# Fitting a nanobody to strands and a helical flank

How does a binder cover a surface that mixes greasy side chains, charged groups and exposed backbone? Burying hydrophobic groups is generally favorable, but each polar group stripped of water needs a new partner. That is the problem posed by our target, a regulator of ribonuclease activity B domain-containing protein from Cellulomonas sp. WB94.

Here is the target: MEVGAVCPRLRPVDLESLVDQQRQKTAETWSVLLDHGLREGSPLDVETFFFADDEAAAVSLVEALAAEGTTATTESFQAKAGLFRKKTVWAVQADSALPVASLAVLADLTEAMVRQAARAGAVYDGWGAQIPES

And here is our starting nanobody: QVQLVESGGGLVQPGGRLRLSCAASGFIIGGFPMQWYRQSPGTERELVAAIRTGSGYTDYGDSVKGRFTISRDNAKTTVYLEMNSLKPEDTATYYCSARRGKTRYWGRGTQVTVSS

Predicted structure:
């Protein structure tokens, strides 16, 4: 029994299927951004989320993202995994400053992030953006 | 900049239930990871529950597993903690928390007191 485990054991029988699924989810999120006032072509700061079961995977992902010019940070949490056990969970967050937001740009970003996570042995966990208030 | 606002705390008898809410500031579309922590006087702040952004996976501290449920309403960018079968040892200040960049943000906290 995995107590405190945060990484699903995805059956990556088809990385391409996962990429397609996440690109579709990004298209849905894009529609919500437009509904909330984002204009296509405007700048957008995007934060992408990942998690990993071990430090090596998290560090590998951060380094791979940095090599592509993407700033990322990592943080660990201790989760209880039983009466006298603890399990460390690693979260990675990547920051992408998009000068020109479009569905194509976000979908390509999504695909790149999904593939980078798979390469590093980490799990892609979506993205979010805050629409500027003024 | 992220502002987190908790609500729903209160005084409840043992065996009772409460639902805590954490509202994130602004219009954060797509979601974000969120955690609930709690702290009693004289103790370290402890992780109670966590929810992931895209996958929706949840995790719980052993002492609350089976009694507490974390969930999300993406339409309102709100995260909830449903607390059932409350016990005196659940008495604490409950905080929601999220990390943006290198900064971890905390709400002001909401008090939960379980007493007869």
């Amino acid at each position: 029994m995995e107590v405190g485990a945060v990484c699903p054991r995805l059956r990556p029988v088809d990385l391409e299927s996962l990429v397609d699924q996440q690109r579709q989810k990004t298209a849905e999120t894009w529609s919500v951004l437009l509904d909330h006032g984002l204009r296509e072509g405007s700048p957008l700061d995007v934060e992408t989320f990942f998690f990993a079961d071990d430090e090596a995977a998290a560090v590998s992902l951060v380094e791979a993202l940095a090599a592509e010019g993407t700033t990322a940070t990592t943080e660990s949490f201790q989760a209880k995994a039983g009466l006298f056990r603890k399990k460390t969970v690693w979260a990675v967050q990547a920051d992408s400053a998009l000068p020109v937001a479009s569905l194509a740009v976000l979908a390509d970003l999504t695909e790149a992030m999904v593939r980078q996570a798979a390469r590093a042995g980490a799990v892609y966990d979506g993205w979010g953006a805050q629409i500027p208030e003024s | 900049q992220v502002q987190l606002v908790e609500s729903g705390g209160g005084l409840v008898q043992p065996g009772g239930r409460l639902r805590l809410s954490c509202a994130a500031s602004g219009f954060i579309i797509g979601g974000f990871p969120m955690q609930w922590y709690r702290q009693s006087p004289g103790t370290e702040r402890e992780l109670v529950a966590a929810i992931r952004t895209g996958s929706g996976y949840t995790d719980y501290g052993d002492s609350v597993k089976g009694r507490f449920t974390i969930s999300r309403d993406n339409a309102k960018t709100t995260v909830y903690l449903e607390m059932n079968s409350l016990k005196p040892e659940d008495t604490a200040t409950y905080y929601c928390s999220a990390r943006r960049g290198k900064t971890r943000y905390w709400g002001r906290g909401t008090q939960v007191t379980v007493s007869s």

Every structure and binding outcome is a computed prediction, not a measurement. Numbering is sequential along each chain, rather than by antibody convention, and we build each mutant on the running best.

## 1. F27Y, D59E, G101T

These edits, placed in the starting design, leave predicted binding about where it was. The binder's Tyr27 hydrogen-bonds to target Glu47, where Phe27 only grazed the surface, and its Glu59 reaches target Val3. Binder position 101 trades a backbone hydrogen bond to target Glu47 for a side-chain bond to target Thr73. The pose shifts without net benefit, so we keep the original.

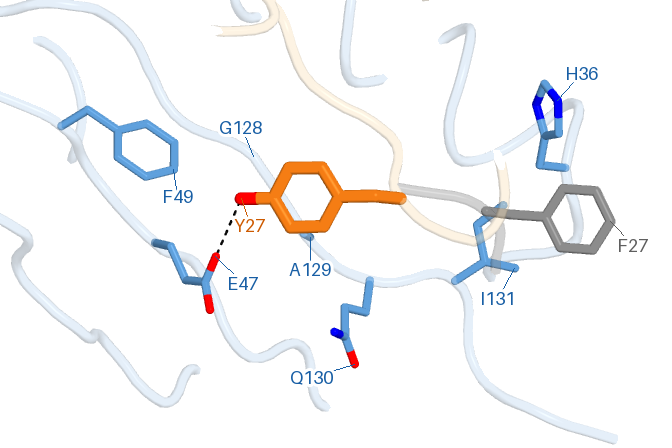
F27Y near target Glu47 and Ala129, with the old side chain gray, the new one orange and target residues blue. Here and below, any dashes link polar atoms that lie close in one sampled model; the text goes by what most predictions agree on, which may be fewer bonds.

## 2. I28V, T53R

This pair seems to hurt predicted binding badly. The binder's Thr53 originally rests against target Phe49 and Asp125, while its Ile28 makes only glancing contact. The mutant has no reliable pose. Arginine may be too large for threonine's space, but we cannot separate the edits.

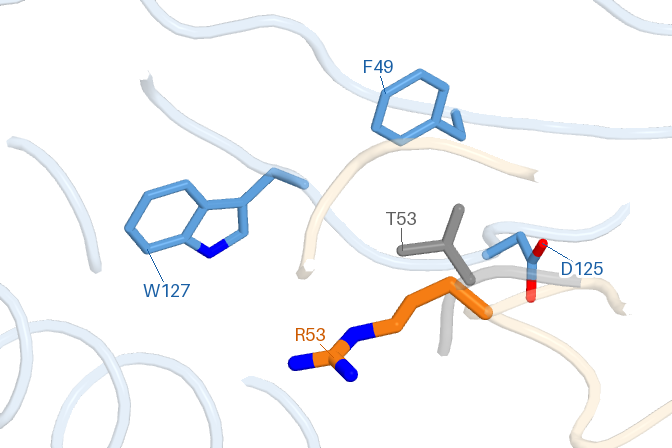
T53R laid onto the earlier pose, beside target Phe49, Asp125 and Trp127.

## 3. I29D

Following I29D, predicted binding is sharply reduced. The binder's Ile29 nestles against Val32, Leu33 and His36 on the target's helical flank, and with aspartate no convincing complex emerges. The likely reason is the cost of burying a charge against a largely hydrophobic patch.

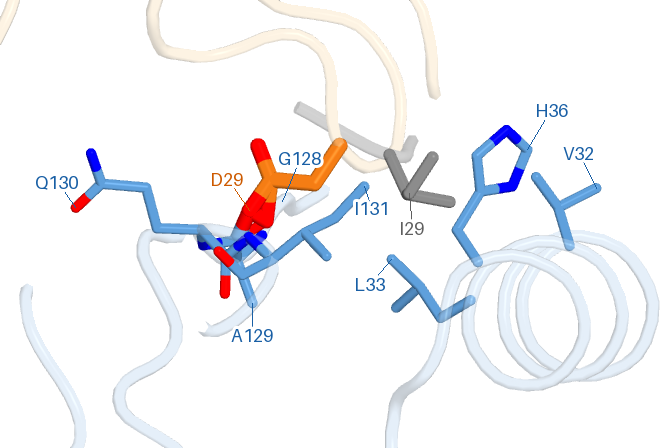
I29D beside target Val32, Leu33 and His36.

## 4. G30R, F32R, G101K

So, this mutant versus the running best: it is predicted to bind more weakly. The binder gives up Phe32, which lay against target Phe49, and Gly101, whose backbone bonded to target Glu47. Three long, positive side chains may crowd these loops, though the new pose is too uncertain to tell.

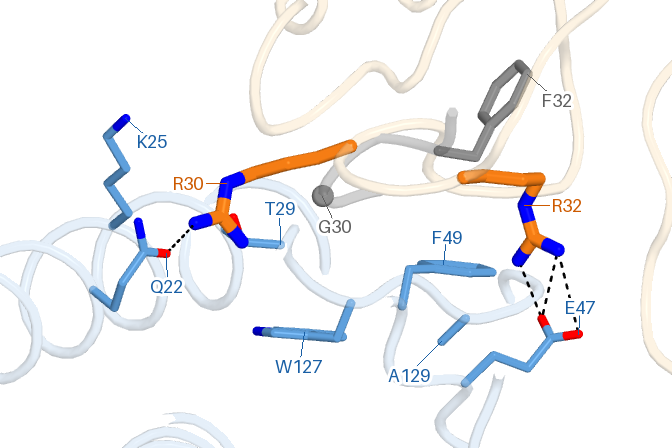
G30R and F32R near target Thr29, Phe49 and Trp127.

## 5. G26T, R52Y

With G26T and R52Y, the modelled complex seems more tightly bound. The binder's Arg52 leaned on target Phe51; tyrosine lightly brushes the target's Phe51, Phe77, Val89 and Asp125. Binder position 26 remains marginal. A neutral ring may suit that mostly hydrophobic neighborhood, but such faint contacts do not really explain the gain. We carry both edits forward.

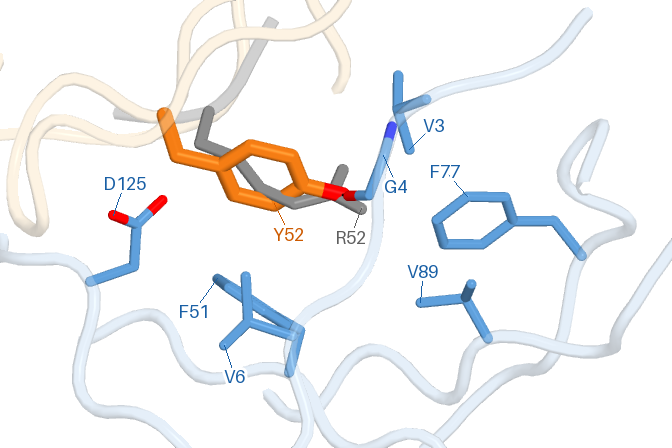
R52Y among target Phe51, Phe77 and Val89.

## 6. F27I, F32Y, S55E

The predicted outcome of these edits is a loss of binding. The pose shifts, and the binder's Tyr32 gains a hydrogen bond to target Glu47, while position 27 stays peripheral. However, binder Glu55 loses serine's hydrogen bonds to target Asp125. Repulsion between the two acids is one plausible cause.

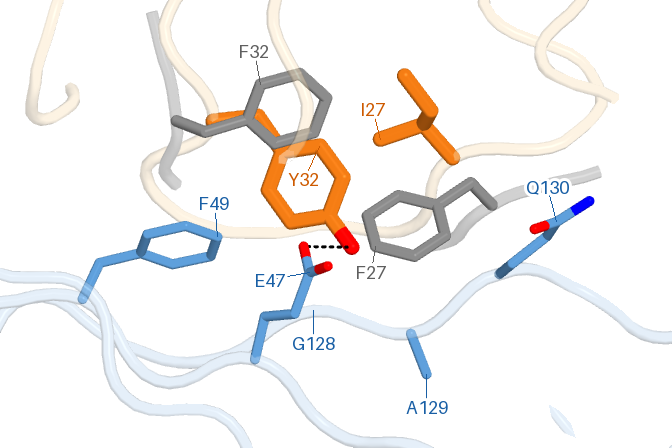
F32Y and F27I near target Glu47, Phe49 and Ala129, with the old binder laid onto the new pose.

## 7. G54K

G54K, placed in the running best, shifts predicted binding unfavorably. The backbone of binder Gly54 hydrogen-bonds to target Asp125. Lysine loses that bond and just reaches target Lys25, suggesting that positive charge is unwelcome here.

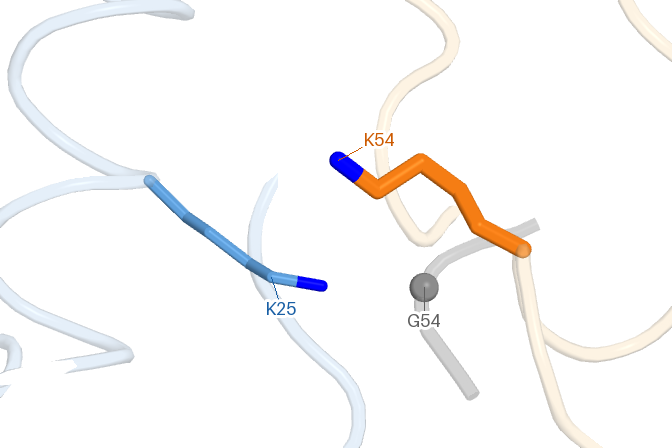
G54K beside target Lys25, with the old binder laid onto the new pose.

## 8. F32G

The F32G change seems to help predicted binding greatly. The binder surrenders its ring contact with target Phe49, and the pose shifts. Binder Gly32 now pairs backbone to backbone with target Asp125, and binder Gly31 does likewise with target Trp127. Meanwhile, binder Arg100 settles against target Phe49, losing its salt bridge to target Glu47.

Why would removing a side chain help? Probably because CDR1 can then come close enough to pair with the target's strand. This becomes the running best.

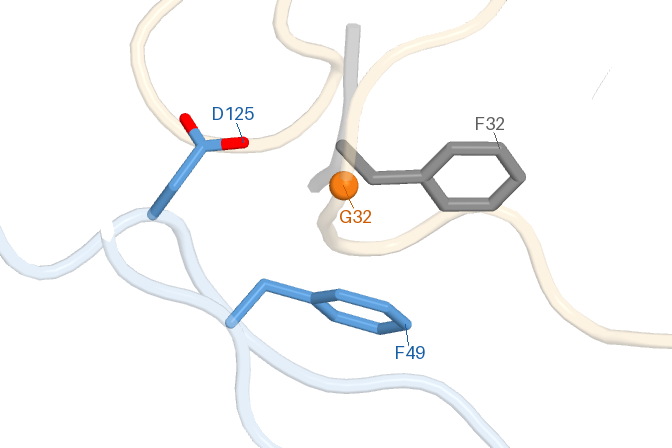
F32G beside target Phe49 and Asp125.

## 9. G30P, G32I

Following G30P and G32I, computed binding falls steeply. The binder's Gly30 had a backbone hydrogen bond with target Trp127, and proline, which lacks an amide hydrogen, loses it. Binder Ile32 restores packing against target Phe49 but forfeits the bonds to target Asp125. The pose moves, and either edit could be disrupting the backbone pairing.

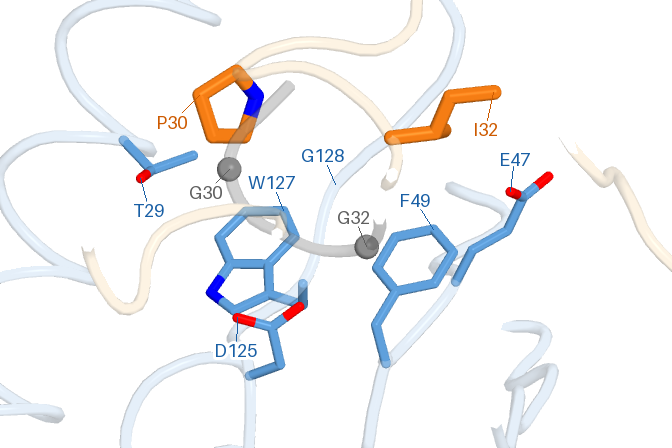
G30P and G32I near target Phe49, Asp125 and Trp127.

## 10. T53V, Y57W

Now this mutant versus the running best: they are expected to bind about equally. Binder position 53 only skims target Asp125 with either side chain. At binder position 57, tryptophan keeps tyrosine's contact with target Phe51 but drops target Val6. The larger ring apparently adds nothing, and we keep neither edit.

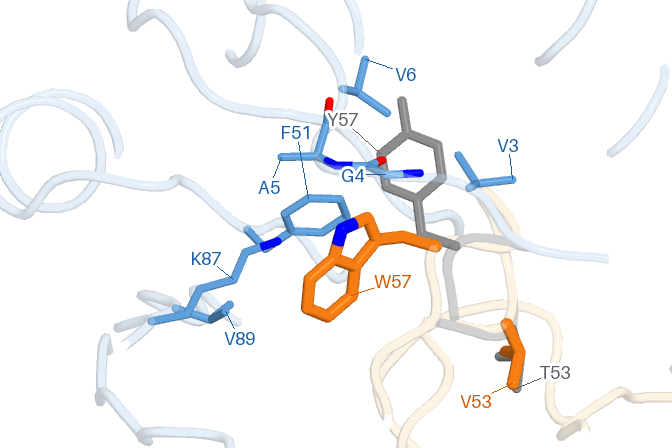
Y57W and T53V, with target Val6, Phe51 and Val89.

## 11. S55D, Y57M

With S55D and Y57M, the modelled complex seems far more loosely bound. Binder Asp55 loses serine's bonds to target Asp125, and binder Met57 loses the ring's packing against target Phe51. The pose shifts, undoing backbone pairing at the binder's Gly31 and Gly32. Again an acid at 55 accompanies a loss, consistent with repulsion, although the missing ring may also matter.

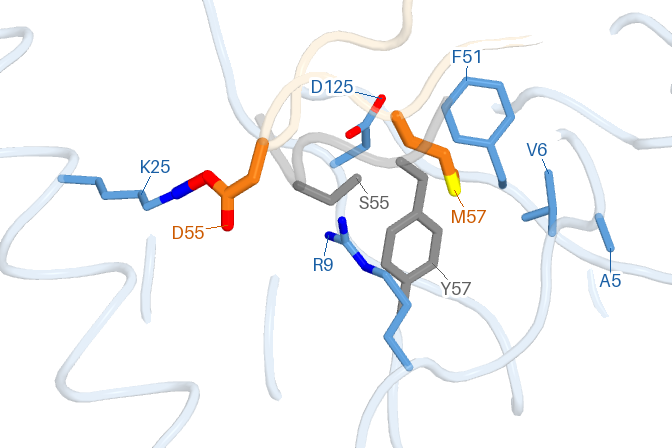
Y57M and S55D near target Val6, Phe51 and Asp125.

## 12. G54N

The predicted outcome of G54N is essentially no change. Binder Asn54 hydrogen-bonds to target Gln22 and keeps glycine's backbone bond to target Lys25, but binder positions 54 and 55 both stop hydrogen-bonding to target Asp125. Gains and losses may cancel. We retain glycine, though this tolerance suggests that lysine's trouble was its charge or length.

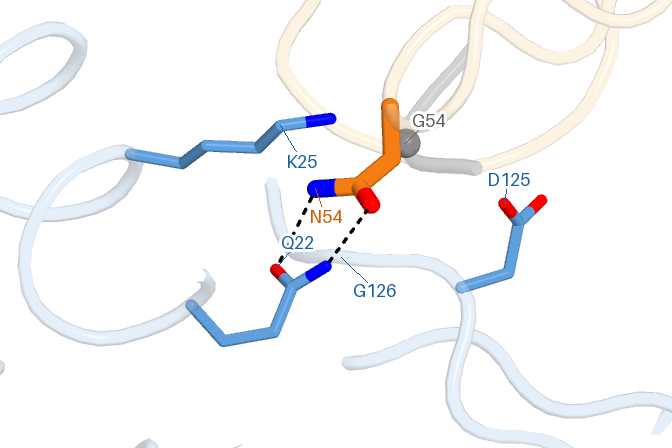
G54N among target Gln22, Lys25, Asp125 and Gly126.

## 13. T26Y

T26Y, placed in the running best, leaves computed binding about where it was. Both binder residues make a backbone hydrogen bond with target Ile131, which presumably depends little on the side chain. Tyrosine adds contact with target Glu133 to no evident advantage, so threonine stays.

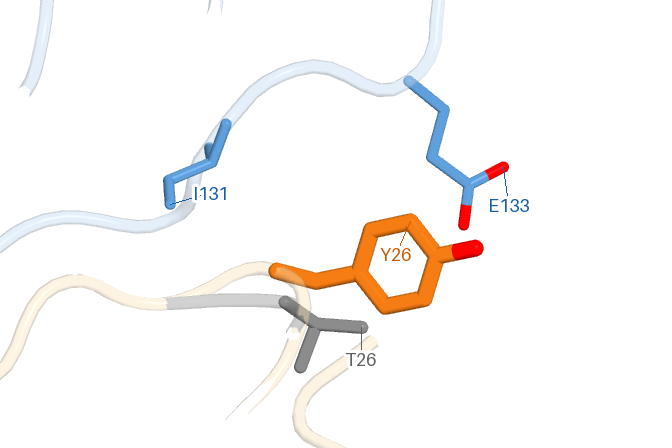
T26Y beside target Ile131 and Glu133.

## 14. S55V, G101K, K102G

This combination seems to help predicted binding. Binder Val55 gives up serine's side-chain hydrogen bond, keeps the backbone bond to target Asp125, and now presses against target Phe51. Binder Lys101 forms a salt bridge with target Asp45 while preserving the backbone bond to target Glu47. K102G removes a binder lysine that had no lasting partner.

Added packing and charge pairing plausibly outweigh the loss of some backbone bonding at the binder's Gly32 and Gly54, but no edit can claim sole credit. All three go forward.

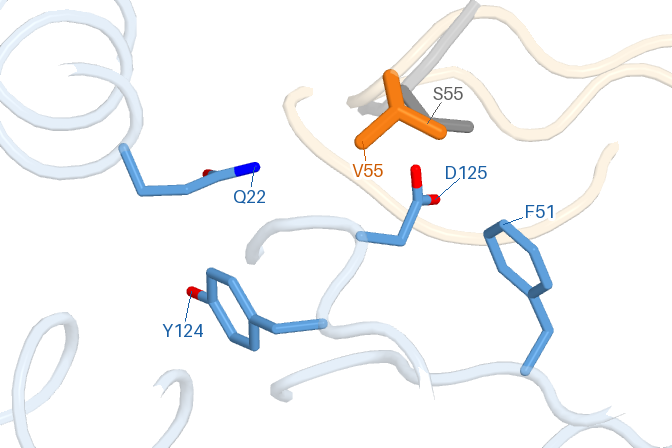
S55V near target Phe51 and Asp125.

## 15. I28S, G54R, K101N

Following these edits, predicted binding is greatly reduced. In the running best, binder Ile28 covers the target's Val32, Leu33 and Ile131, a poor match for a small, polar serine. Binder Arg54 could be repelled by target Lys25, and binder Asn101 cannot form a salt bridge with target Asp45. With no trustworthy pose, all three remain suspects.

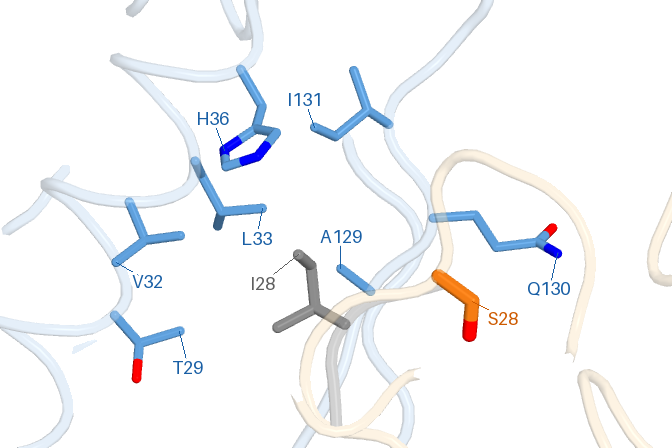
I28S near target Val32, Leu33 and Ile131.

## 16. T26A, P33S, Y52F

So, this mutant versus the running best: predicted binding is about the same. Binder Ala26 keeps the backbone bond with target Ile131, and binder Ser33 still meets target Phe77. Binder Phe52 retains tyrosine's packing and adds the target's Phe77 and Ala91, suggesting that the hydroxyl is dispensable. The running best stands.

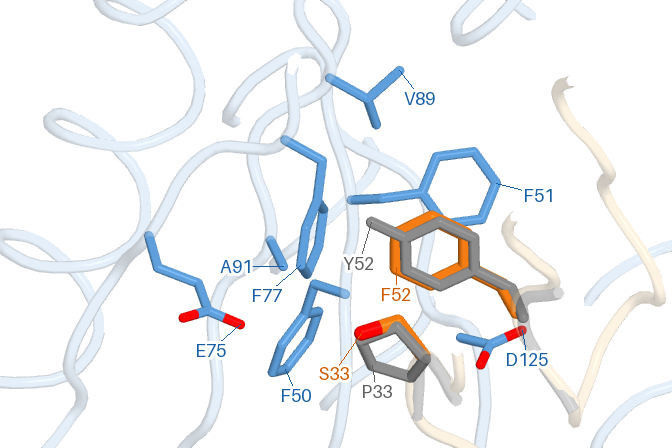
Y52F and P33S near target Phe51, Phe77 and Val89.

## What this target wants

The overall best is mutant 14, predicted to bind far better than the start. It carries G26T, F32G, R52Y, S55V, G101K and K102G.

Here is its sequence: QVQLVESGGGLVQPGGRLRLSCAASTFIIGGGPMQWYRQSPGTERELVAAIYTGVGYTDYGDSVKGRFTISRDNAKTTVYLEMNSLKPEDTATYYCSARRKGTRYWGRGTQVTVSS

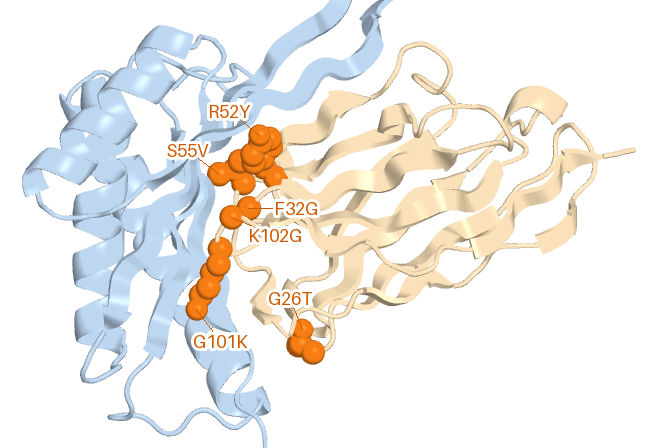
The whole final complex, with the target pale blue, the binder pale orange and side chains that differ from the start as orange spheres.

Above all, the predictions favor a CDR1 that offers its backbone, with glycines at binder positions 30 to 32 bonding to the target's Trp127 and Asp125. They also favor a hydrophobic side chain against the target's Val32 and Leu33, supplied first by binder Ile29 and ultimately by binder Ile28.

In CDR2, the favored arrangement gathers aromatic rings at 52 and 57, with valine at 55, around target Phe51. In CDR3, it matches charges: the binder's Arg99 and Arg104 meet target Glu75, its Arg100 meets target Glu47, and its Lys101 meets target Asp45.

What should a binder avoid? Single edits argue against aspartate at 29, phenylalanine at 32 and lysine at 54. Combined edits also cast suspicion on serine at 28, proline at 30, other bulky residues at 32, arginine at 53 and acids at 55. Throughout, the predictions favor a close, chemically matched fit over simply adding contacts.